# Substitutions in a nanobody against a RelE/ParE family toxin

The starting design was a 122-residue nanobody that laid all three CDR loops across the helices and strands of its target, a type II toxin-antitoxin system RelE/ParE family toxin from the Parcubacteria group.

Target sequence: MAAKPLLFSEQALVDLQRFVRYYEEAFFELYRDSGVWNEELIIQNYRESARALYLTILHEIEKRLAQWKVLGRKTTTQQKELCFYVGDRLVIVRYIDNRRRRVRVVASIAIDRKPIIF

Starting nanobody: QVQLQESGGGLVQAGGSLRLSCAASGTTYLAFFMGWYRQAPGKEREFVATIDIFGGANYADSVKGRFTISRDNAKNTVYLQMNSLKPEDTAVYYCAVVNGRGRRDPSSAYYWGQGTQVTVSS

Predicted structure:
Amino acid sequence: MAAKPLLFSEQALVDLQRFVRYYEEAFFELYRDSGVWNEELIIQNYRESARALYLTILHEIEKRLAQWKVLGRKTTTQQKELCFYVGDRLVIVRYIDNRRRRVRVVASIAIDRKPIIF
Amino acid sequence: QVQLQESGGGLVQAGGSLRLSCAASGTTYLAFFMGWYRQAPGKEREFVATIDIFGGANYADSVKGRFTISRDNAKNTVYLQMNSLKPEDTAVYYCAVVNGRGRRDPSSAYYWGQGTQVTVSS
Repeated sequence: MAAKPLLFSEQALVDLQRFVRYYEEAFFELYRDSGVWNEELIIQNYRESARALYLTILHEIEKRLAQWKVLGRKTTTQQKELCFYVGDRLVIVRYIDNRRRRVRVVASIAIDRKPIIF
Repeated sequence: QVQLQESGGGLVQAGGSLRLSCAASGTTYLAFFMGWYRQAPGKEREFVATIDIFGGANYADSVKGRFTISRDNAKNTVYLQMNSLKPEDTAVYYCAVVNGRGRRDPSSAYYWGQGTQVTVSS
């Protein structure tokens, strides 16, 4: 069976952007105090790391939700919630099936902001 | 229904430039990945470029440095700037919404546009 088209609401994109921004802030906090300053290398390393992370999260969302199966628990009449781990980070995805347009829409994404443990 | 409409194709001399556009309609939601593919006469459809929602792009080796993919999320539109065009770039160019996994493979597409002809004369 063909994969179910997966689209993203504006809120879900905002949710992802907030996580990337949180990751960026944590990343620059780590380097600010380290005494190792090459801003161009720091920016490049951040972009590569952040991109790898959100692509991994997206891959796991797509792997689970681009199927025709209904997954997760019902939160409202039309909305479902699916929880899973990406690495040790809990990811909570809420989605809606739009049967008329034959698409699945990711409505929101919550990603665990784990503290850094030394 | 999500619909993709390409525009901007045409006839251009070798070394010239074209800018393709692909507008997605029928939805206010955004695809995380969109891409450009092309099909020359007698050949299979092949990957040209993809772009994610945050602007991360990937290119086929044959177009790296000459083509630039971009997107405007407010307009739900994807672009392909094609510079230094060669006769071997002649093809019908298709816009697609694609699955992130295997996005170089045309079988990953959820939706295809109707295509726009690009012809590069020598």

Nothing was measured at the bench; every structure and change in binding was computed. Numbering is sequential along each chain and follows no antibody scheme.

In CDR1, Leu30 made a backbone hydrogen bond with target Phe8, Tyr29 lay against the target's strands, and Phe32 nestled among target Phe8, Leu16, Tyr54 and Leu58. CDR2 met the helices, its Asp52 hydrogen-bonding to target Tyr54. CDR3 reached target His59 and Glu62 and the N-terminal loop.

## Arginine in place of Tyr110

With arginine in place of Tyr110 in CDR3, computed binding went down sharply. The tyrosine had rested on target Ala3, Lys4 and Pro5. A positive charge may be unwelcome beside that lysine, but the design had no reliable placement to confirm it.

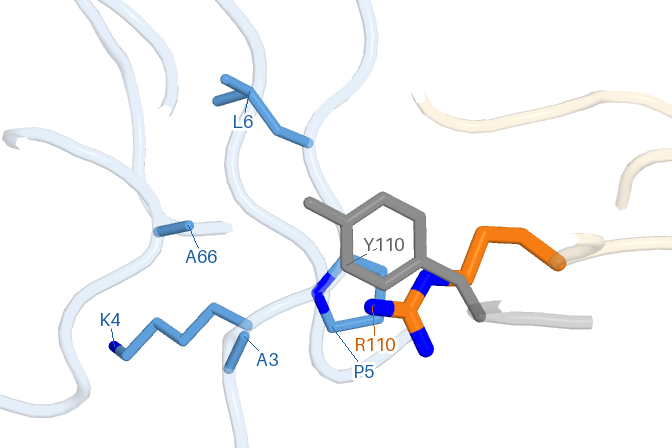
Arginine (orange) in place of Tyr110 (gray), with target Ala3, Lys4 and Pro5 (blue). Throughout, dashed lines are the polar contacts of just the one model drawn; the text counts only contacts that most of the models share.

## Glycine in place of Tyr110

Glycine in place of Tyr110 made a far poorer predicted binder, again without a trustworthy pose. Charge could not explain this one; glycine presumably left target Pro5 uncovered and loosened CDR3.

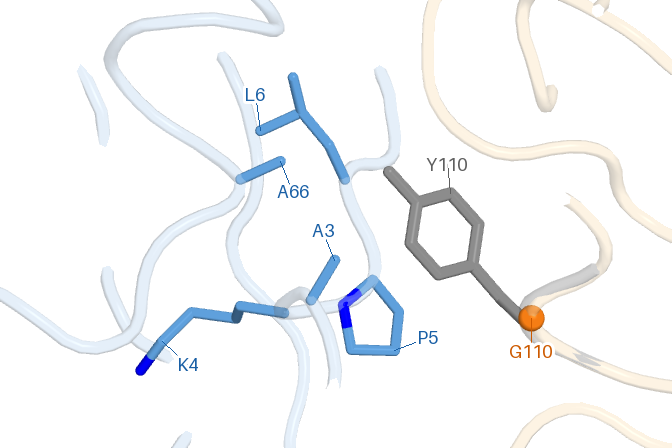
Glycine in place of Tyr110, laid onto the earlier pose, with target Ala3, Lys4 and Pro5.

## Aspartate in place of Asn58

Aspartate in place of Asn58 in CDR2 gave higher predicted affinity, and this design became the incumbent. The asparagine had only grazed target Arg51, whereas aspartate formed a salt bridge with it. The two side chains are nearly the same size, so charge was the likely cause.

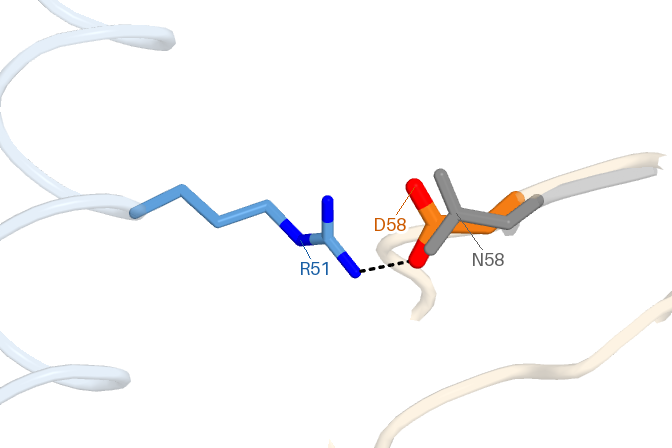
Aspartate in place of Asn58, with target Arg51.

## Alanine in place of Asn99, leucine in place of Tyr111

Alanine in place of Asn99 and leucine in place of Tyr111 left computed binding about level, and neither was kept. Binder position 99 stayed marginal to target Glu62, and leucine gave up the tyrosine's contact with target Pro5. In possible compensation, binder Gly26 gained a backbone hydrogen bond to target Arg101, and binder Thr27 met target Leu7.

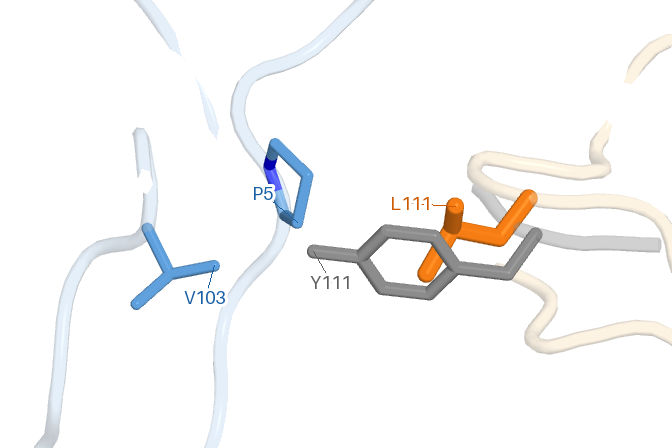
Leucine in place of Tyr111, with target Pro5 and Val103.

## Isoleucine in place of Gly100

The modelled interaction got weaker with isoleucine in place of Gly100. This CDR3 position kept its backbone hydrogen bond to target Glu62 and added packing against that residue and target Leu58. Binder Asn99 and Tyr110 also engaged the glutamate, while binder Phe33 lost target Leu58. The contacts, mostly gains, do not readily explain the decline.

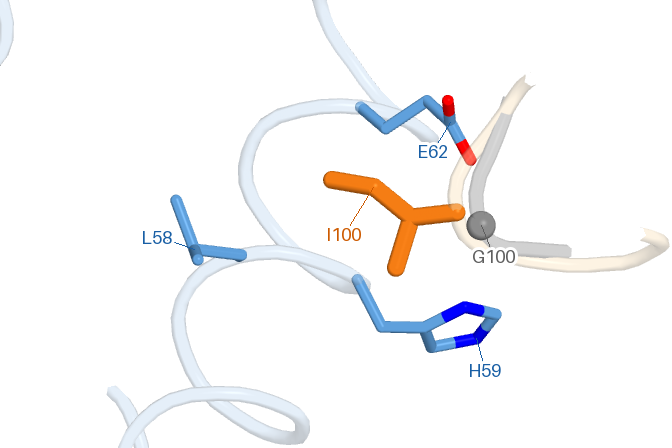
Isoleucine in place of Gly100, with target Leu58, His59 and Glu62.

## Asparagine in place of Asp58, proline in place of Gly100

A design with asparagine in place of Asp58 and proline in place of Gly100 was far inferior by the score and could not be placed with confidence. Asparagine removed the charge paired with target Arg51, while proline, rigid and lacking an amide hydrogen, may have broken the backbone bond to target Glu62.

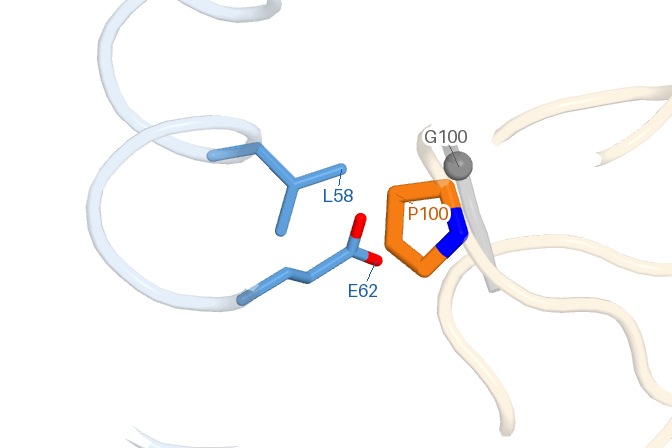
Proline in place of Gly100, laid onto the earlier pose, with target Leu58 and Glu62.

## Leucine in place of Asp52, glutamate in place of Gly56

Predicted affinity was much lower with leucine in place of Asp52 and glutamate in place of Gly56. In the incumbent, both CDR2 residues held target Arg51, the aspartate by a salt bridge and the glycine through its backbone. No dependable pose emerged, but leucine could supply neither that bridge nor the hydrogen bond to target Tyr54.

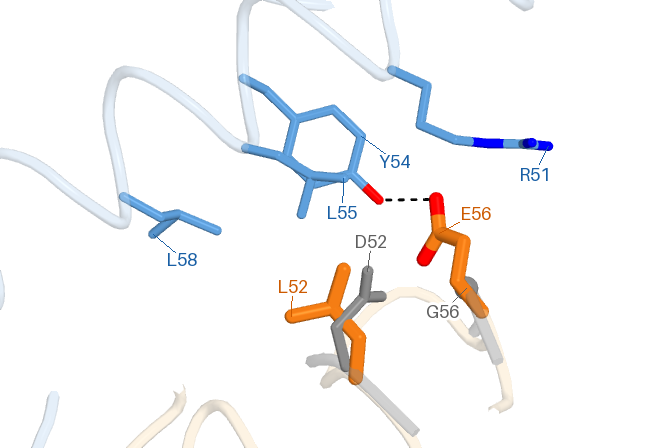
Leucine in place of Asp52 and glutamate in place of Gly56, with target Arg51 and Tyr54.

## Tyrosine in place of Phe32

Tyrosine in place of Phe32 sent computed binding steeply down and left the pose uncertain. The CDR1 ring had sat among target Phe8, Leu16, Tyr54 and Leu58. That largely nonpolar pocket probably lacked the room or a hydrogen-bond partner for an added hydroxyl.

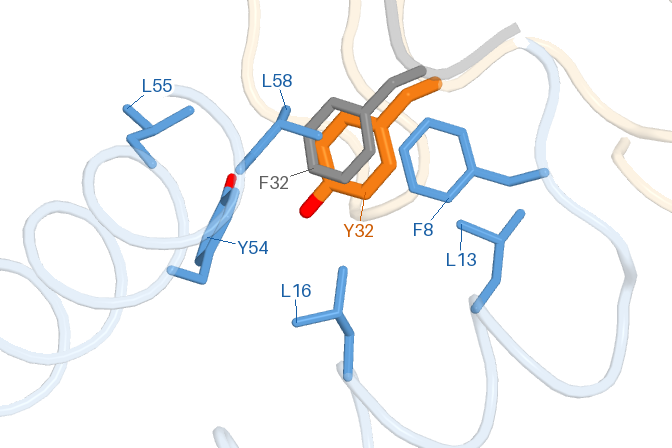
Tyrosine in place of Phe32, with target Phe8, Leu16, Tyr54 and Leu58.

## Glutamate in place of Asp52, asparagine in place of Asp58

Glutamate in place of Asp52, with asparagine in place of Asp58, produced a much poorer predicted binder with no settled pose. Both aspartates had paired with target Arg51. One charge was now gone, and the other, extended by a methylene, may have overshot its partners.

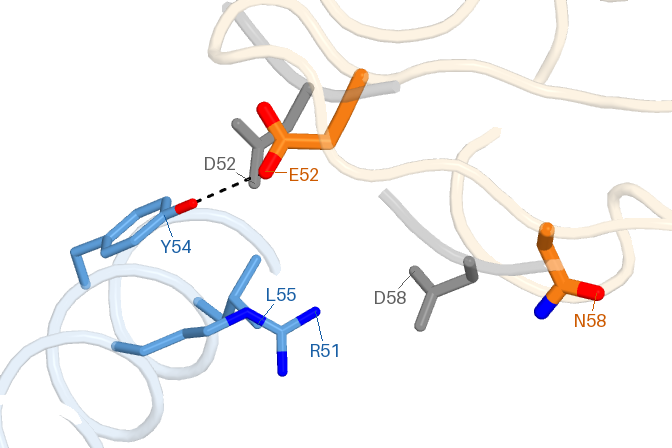
Glutamate in place of Asp52 and asparagine in place of Asp58, with target Arg51 and Tyr54.

## Proline in place of Ala57

Predicted affinity hardly moved with proline in place of Ala57, so the incumbent stayed. Either residue merely brushed target Arg51, and CDR2 apparently tolerated the stiffer backbone. Contact with target Leu13 passed from binder Leu30 to binder Phe54.

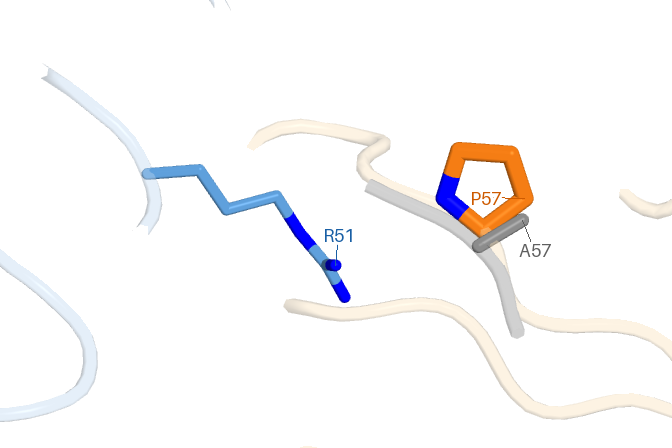
Proline in place of Ala57, with target Arg51.

## Alanines in place of Asp52 and Gly56, glutamate in place of Arg101

With alanines in place of Asp52 and Gly56 and glutamate in place of binder Arg101, the modelled interaction got far weaker. The first two positions had held target Arg51, while the CDR3 arginine had touched target His59 and bonded through its backbone to target Glu62. A lost salt bridge or repulsion between glutamates is plausible, though there was no credible pose to inspect.

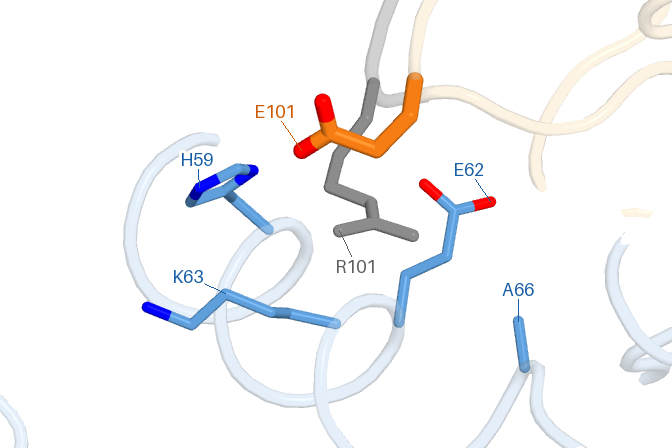
Glutamate in place of binder Arg101, with target His59, Glu62 and Lys63.

## Serine in place of Asp52, phenylalanine in place of Tyr110

Serine in place of Asp52 and phenylalanine in place of Tyr110 were together greatly inferior by the score, and the pose was unresolved. Phenylalanine retained a ring for the target's N-terminal loop, whereas serine offered no charge to target Arg51. That casts suspicion on the serine, although neither substitution was tried alone.

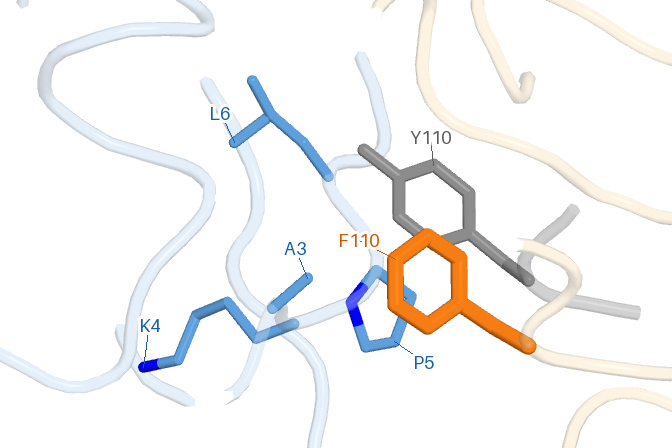
Phenylalanine in place of Tyr110, with target Ala3, Lys4 and Pro5.

## Valine in place of Ile53, leucine in place of Phe54, isoleucine in place of Gly100

Valine in place of Ile53, leucine in place of Phe54 and isoleucine in place of Gly100 made a better predicted binder, the new incumbent. Valine still touched target Leu13, which the leucine added to the old ring's contacts with target Leu16, Gln17 and Tyr54. Isoleucine covered target Leu58, His59 and Glu62.

CDR1 gained contacts with target Leu7, Leu55 and Arg101, although its Leu30 and Phe33 each lost some packing. Since the isoleucine alone had been unfavorable, the smaller CDR2 residues may have let the loops settle differently around it.

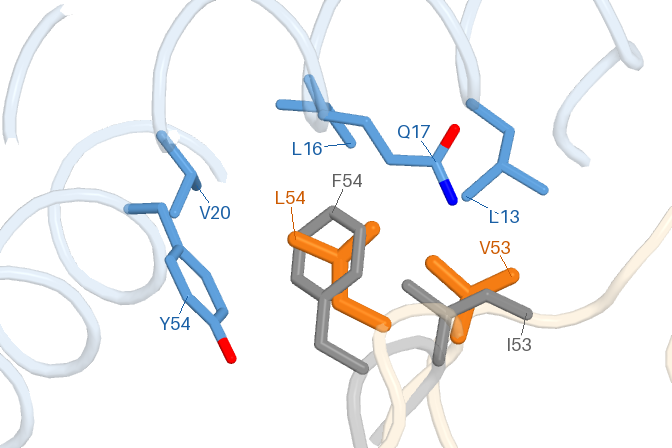
Valine in place of Ile53 and leucine in place of Phe54, with target Leu13, Leu16, Gln17 and Tyr54.

## Tryptophan in place of Tyr29, phenylalanine in place of Asp58

Computed binding went far down with tryptophan in place of Tyr29 and phenylalanine in place of Asp58. The bulkier CDR1 ring kept target Leu7 and Val105 but traded target Phe8 and Ser9 for Asn98 and Val103. Phenylalanine forfeited the salt bridge to target Arg51 and found no lasting partner. Either change could have contributed.

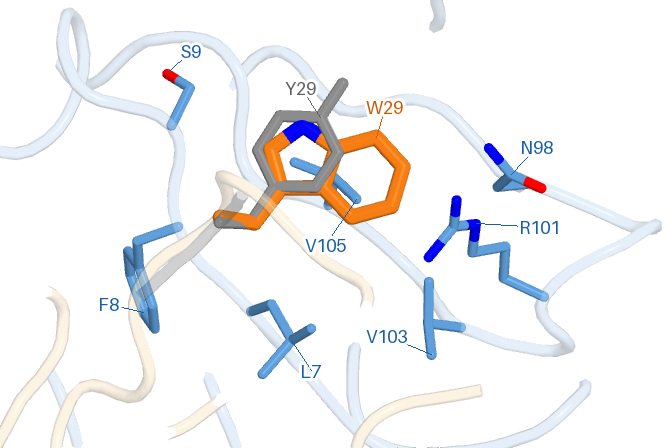
Tryptophan in place of Tyr29, with target Leu7, Phe8, Ser9, Asn98, Val103 and Val105.

## Alanine in place of Gly26

Alanine in place of Gly26 was about equal by the score and was not retained. The hydrogen bond to target Arg101 came from the binder's backbone and survived the added methyl. Binder Val2 took over from Thr27 against target Leu7.

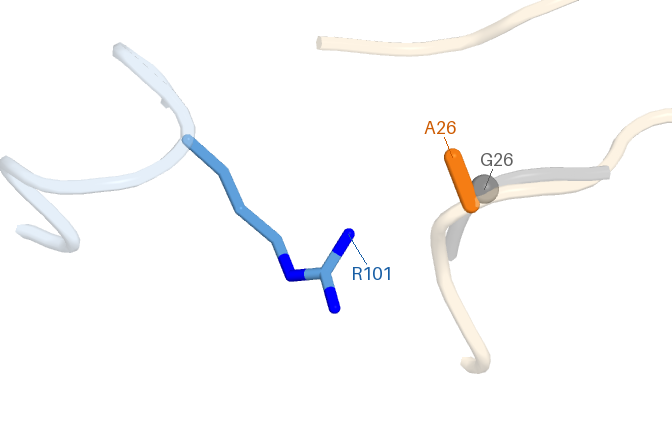
Alanine in place of Gly26, with target Arg101.

## Asparagine in place of Tyr110

The modelled interaction was essentially unchanged by asparagine in place of Tyr110, and the tyrosine stayed. Asparagine kept target Pro5 while releasing target Ala3 and Lys4, so the ring was dispensable here. A neutral side chain may suffice where arginine and glycine did not, or this incumbent may have been more forgiving than the starting design.

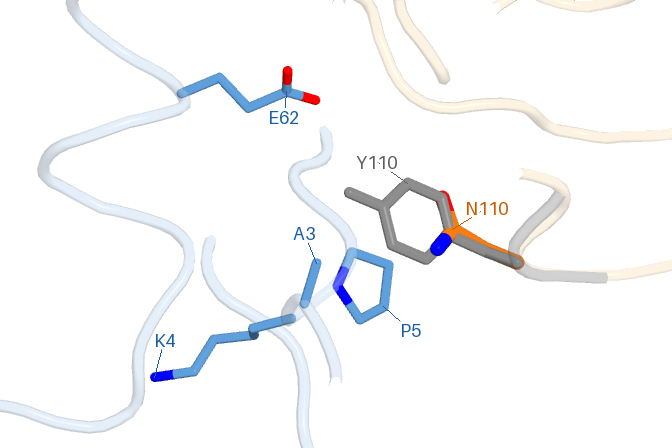
Asparagine in place of Tyr110, with target Ala3, Lys4, Pro5 and Glu62.

## Glycine in place of Ala31, glutamate in place of Asp58

With glycine in place of Ala31 and glutamate in place of Asp58, computed binding went up, and both were carried forward. Glutamate preserved the salt bridge to target Arg51 and also lay against it, although binder Gly56 lost its bond to that arginine. Glycine only skimmed target Leu7. The longer acid is the tempting explanation, but added freedom in CDR1 cannot be excluded.

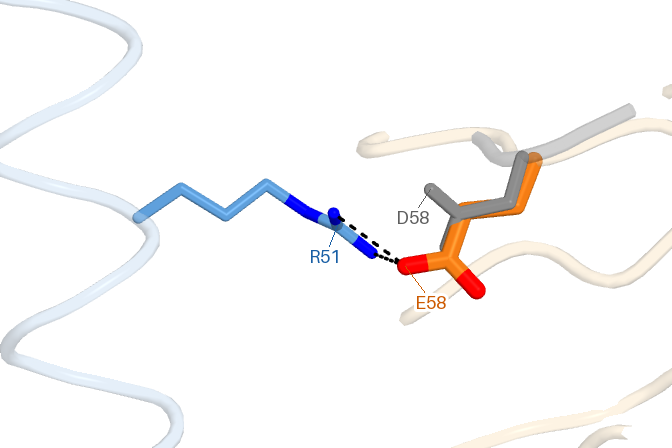
Glutamate in place of Asp58, with target Arg51.

## Serine in place of Arg101

Serine in place of binder Arg101 gave much the same predicted affinity, and the incumbent stood. Contact with target His59 gave way to backbone and side-chain hydrogen bonds with target Glu62, apparently an even exchange.

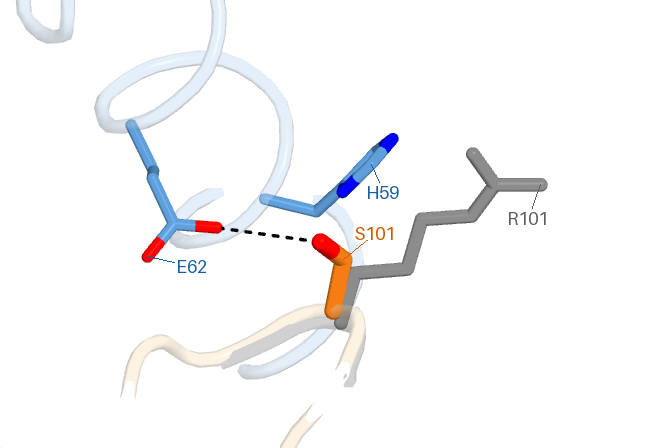
Serine in place of binder Arg101, with target His59 and Glu62.

## Phenylalanine in place of Leu54, glycine in place of Ile100, tyrosine in place of Arg101

Phenylalanine in place of Leu54, glycine in place of Ile100 and tyrosine in place of binder Arg101 yielded a comparable predicted binder, which was not adopted. Phenylalanine added target Leu16, and tyrosine kept target His59. Glycine surrendered the isoleucine's packing, but binder Phe33 returned to target Leu58, suggesting two ways to cover that surface.

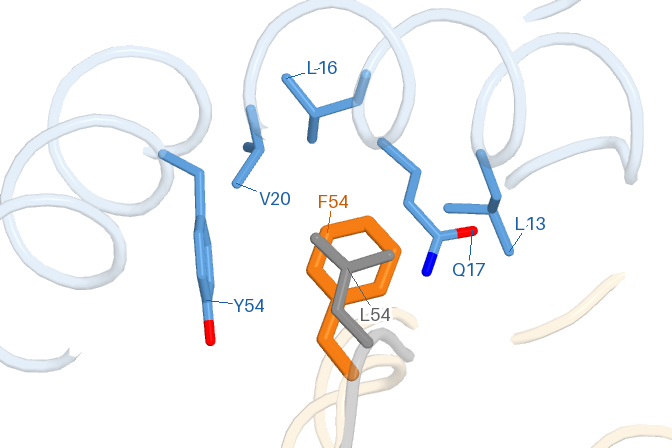
Phenylalanine in place of Leu54, with target Leu16, Gln17 and Tyr54.

## The best design and what the target wants

The best design carried Gly31, Val53, Leu54, Glu58 and Ile100. Its interface was confidently modelled, and its predicted affinity was far higher than the starting design's.

Final nanobody: QVQLQESGGGLVQAGGSLRLSCAASGTTYLGFFMGWYRQAPGKEREFVATIDVLGGAEYADSVKGRFTISRDNAKNTVYLQMNSLKPEDTAVYYCAVVNIRGRRDPSSAYYWGQGTQVTVSS

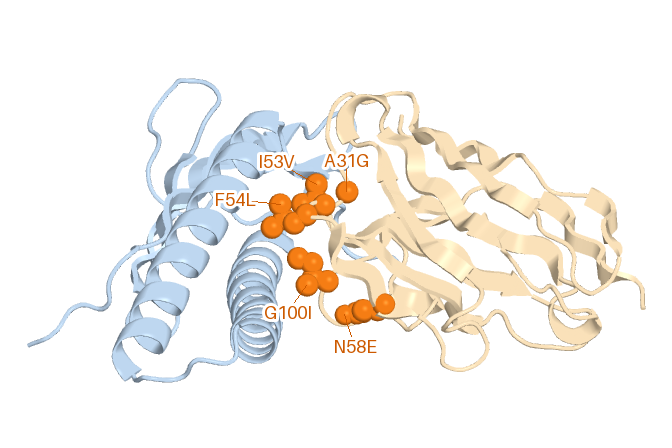
The final complex, with the target pale blue, the binder pale orange and side chains that differ from the start as orange spheres.

The predictions favor a binder that pairs its Leu30 backbone with target Phe8, sets Tyr29 against the strands and fills the nonpolar pocket with Phe32. They also favor acids around target Arg51: aspartate at binder position 52, and aspartate or glutamate at 58. Introducing the charge at 58 was the only gain traced to a single substitution. Aliphatic side chains at binder positions 53, 54 and 100 were favored as a set, with the backbone at 100 bonded to target Glu62.

The predictions argue against a hydroxyl on binder Phe32, arginine or glycine at binder position 110, and isoleucine at 100 without accompanying changes. Every design lacking binder Asp52 fared far worse, though each carried other substitutions too. There appears to be more latitude at binder positions 26, 57, 99, 101 and 111, although an acid at 101, near target Glu62, remains suspect.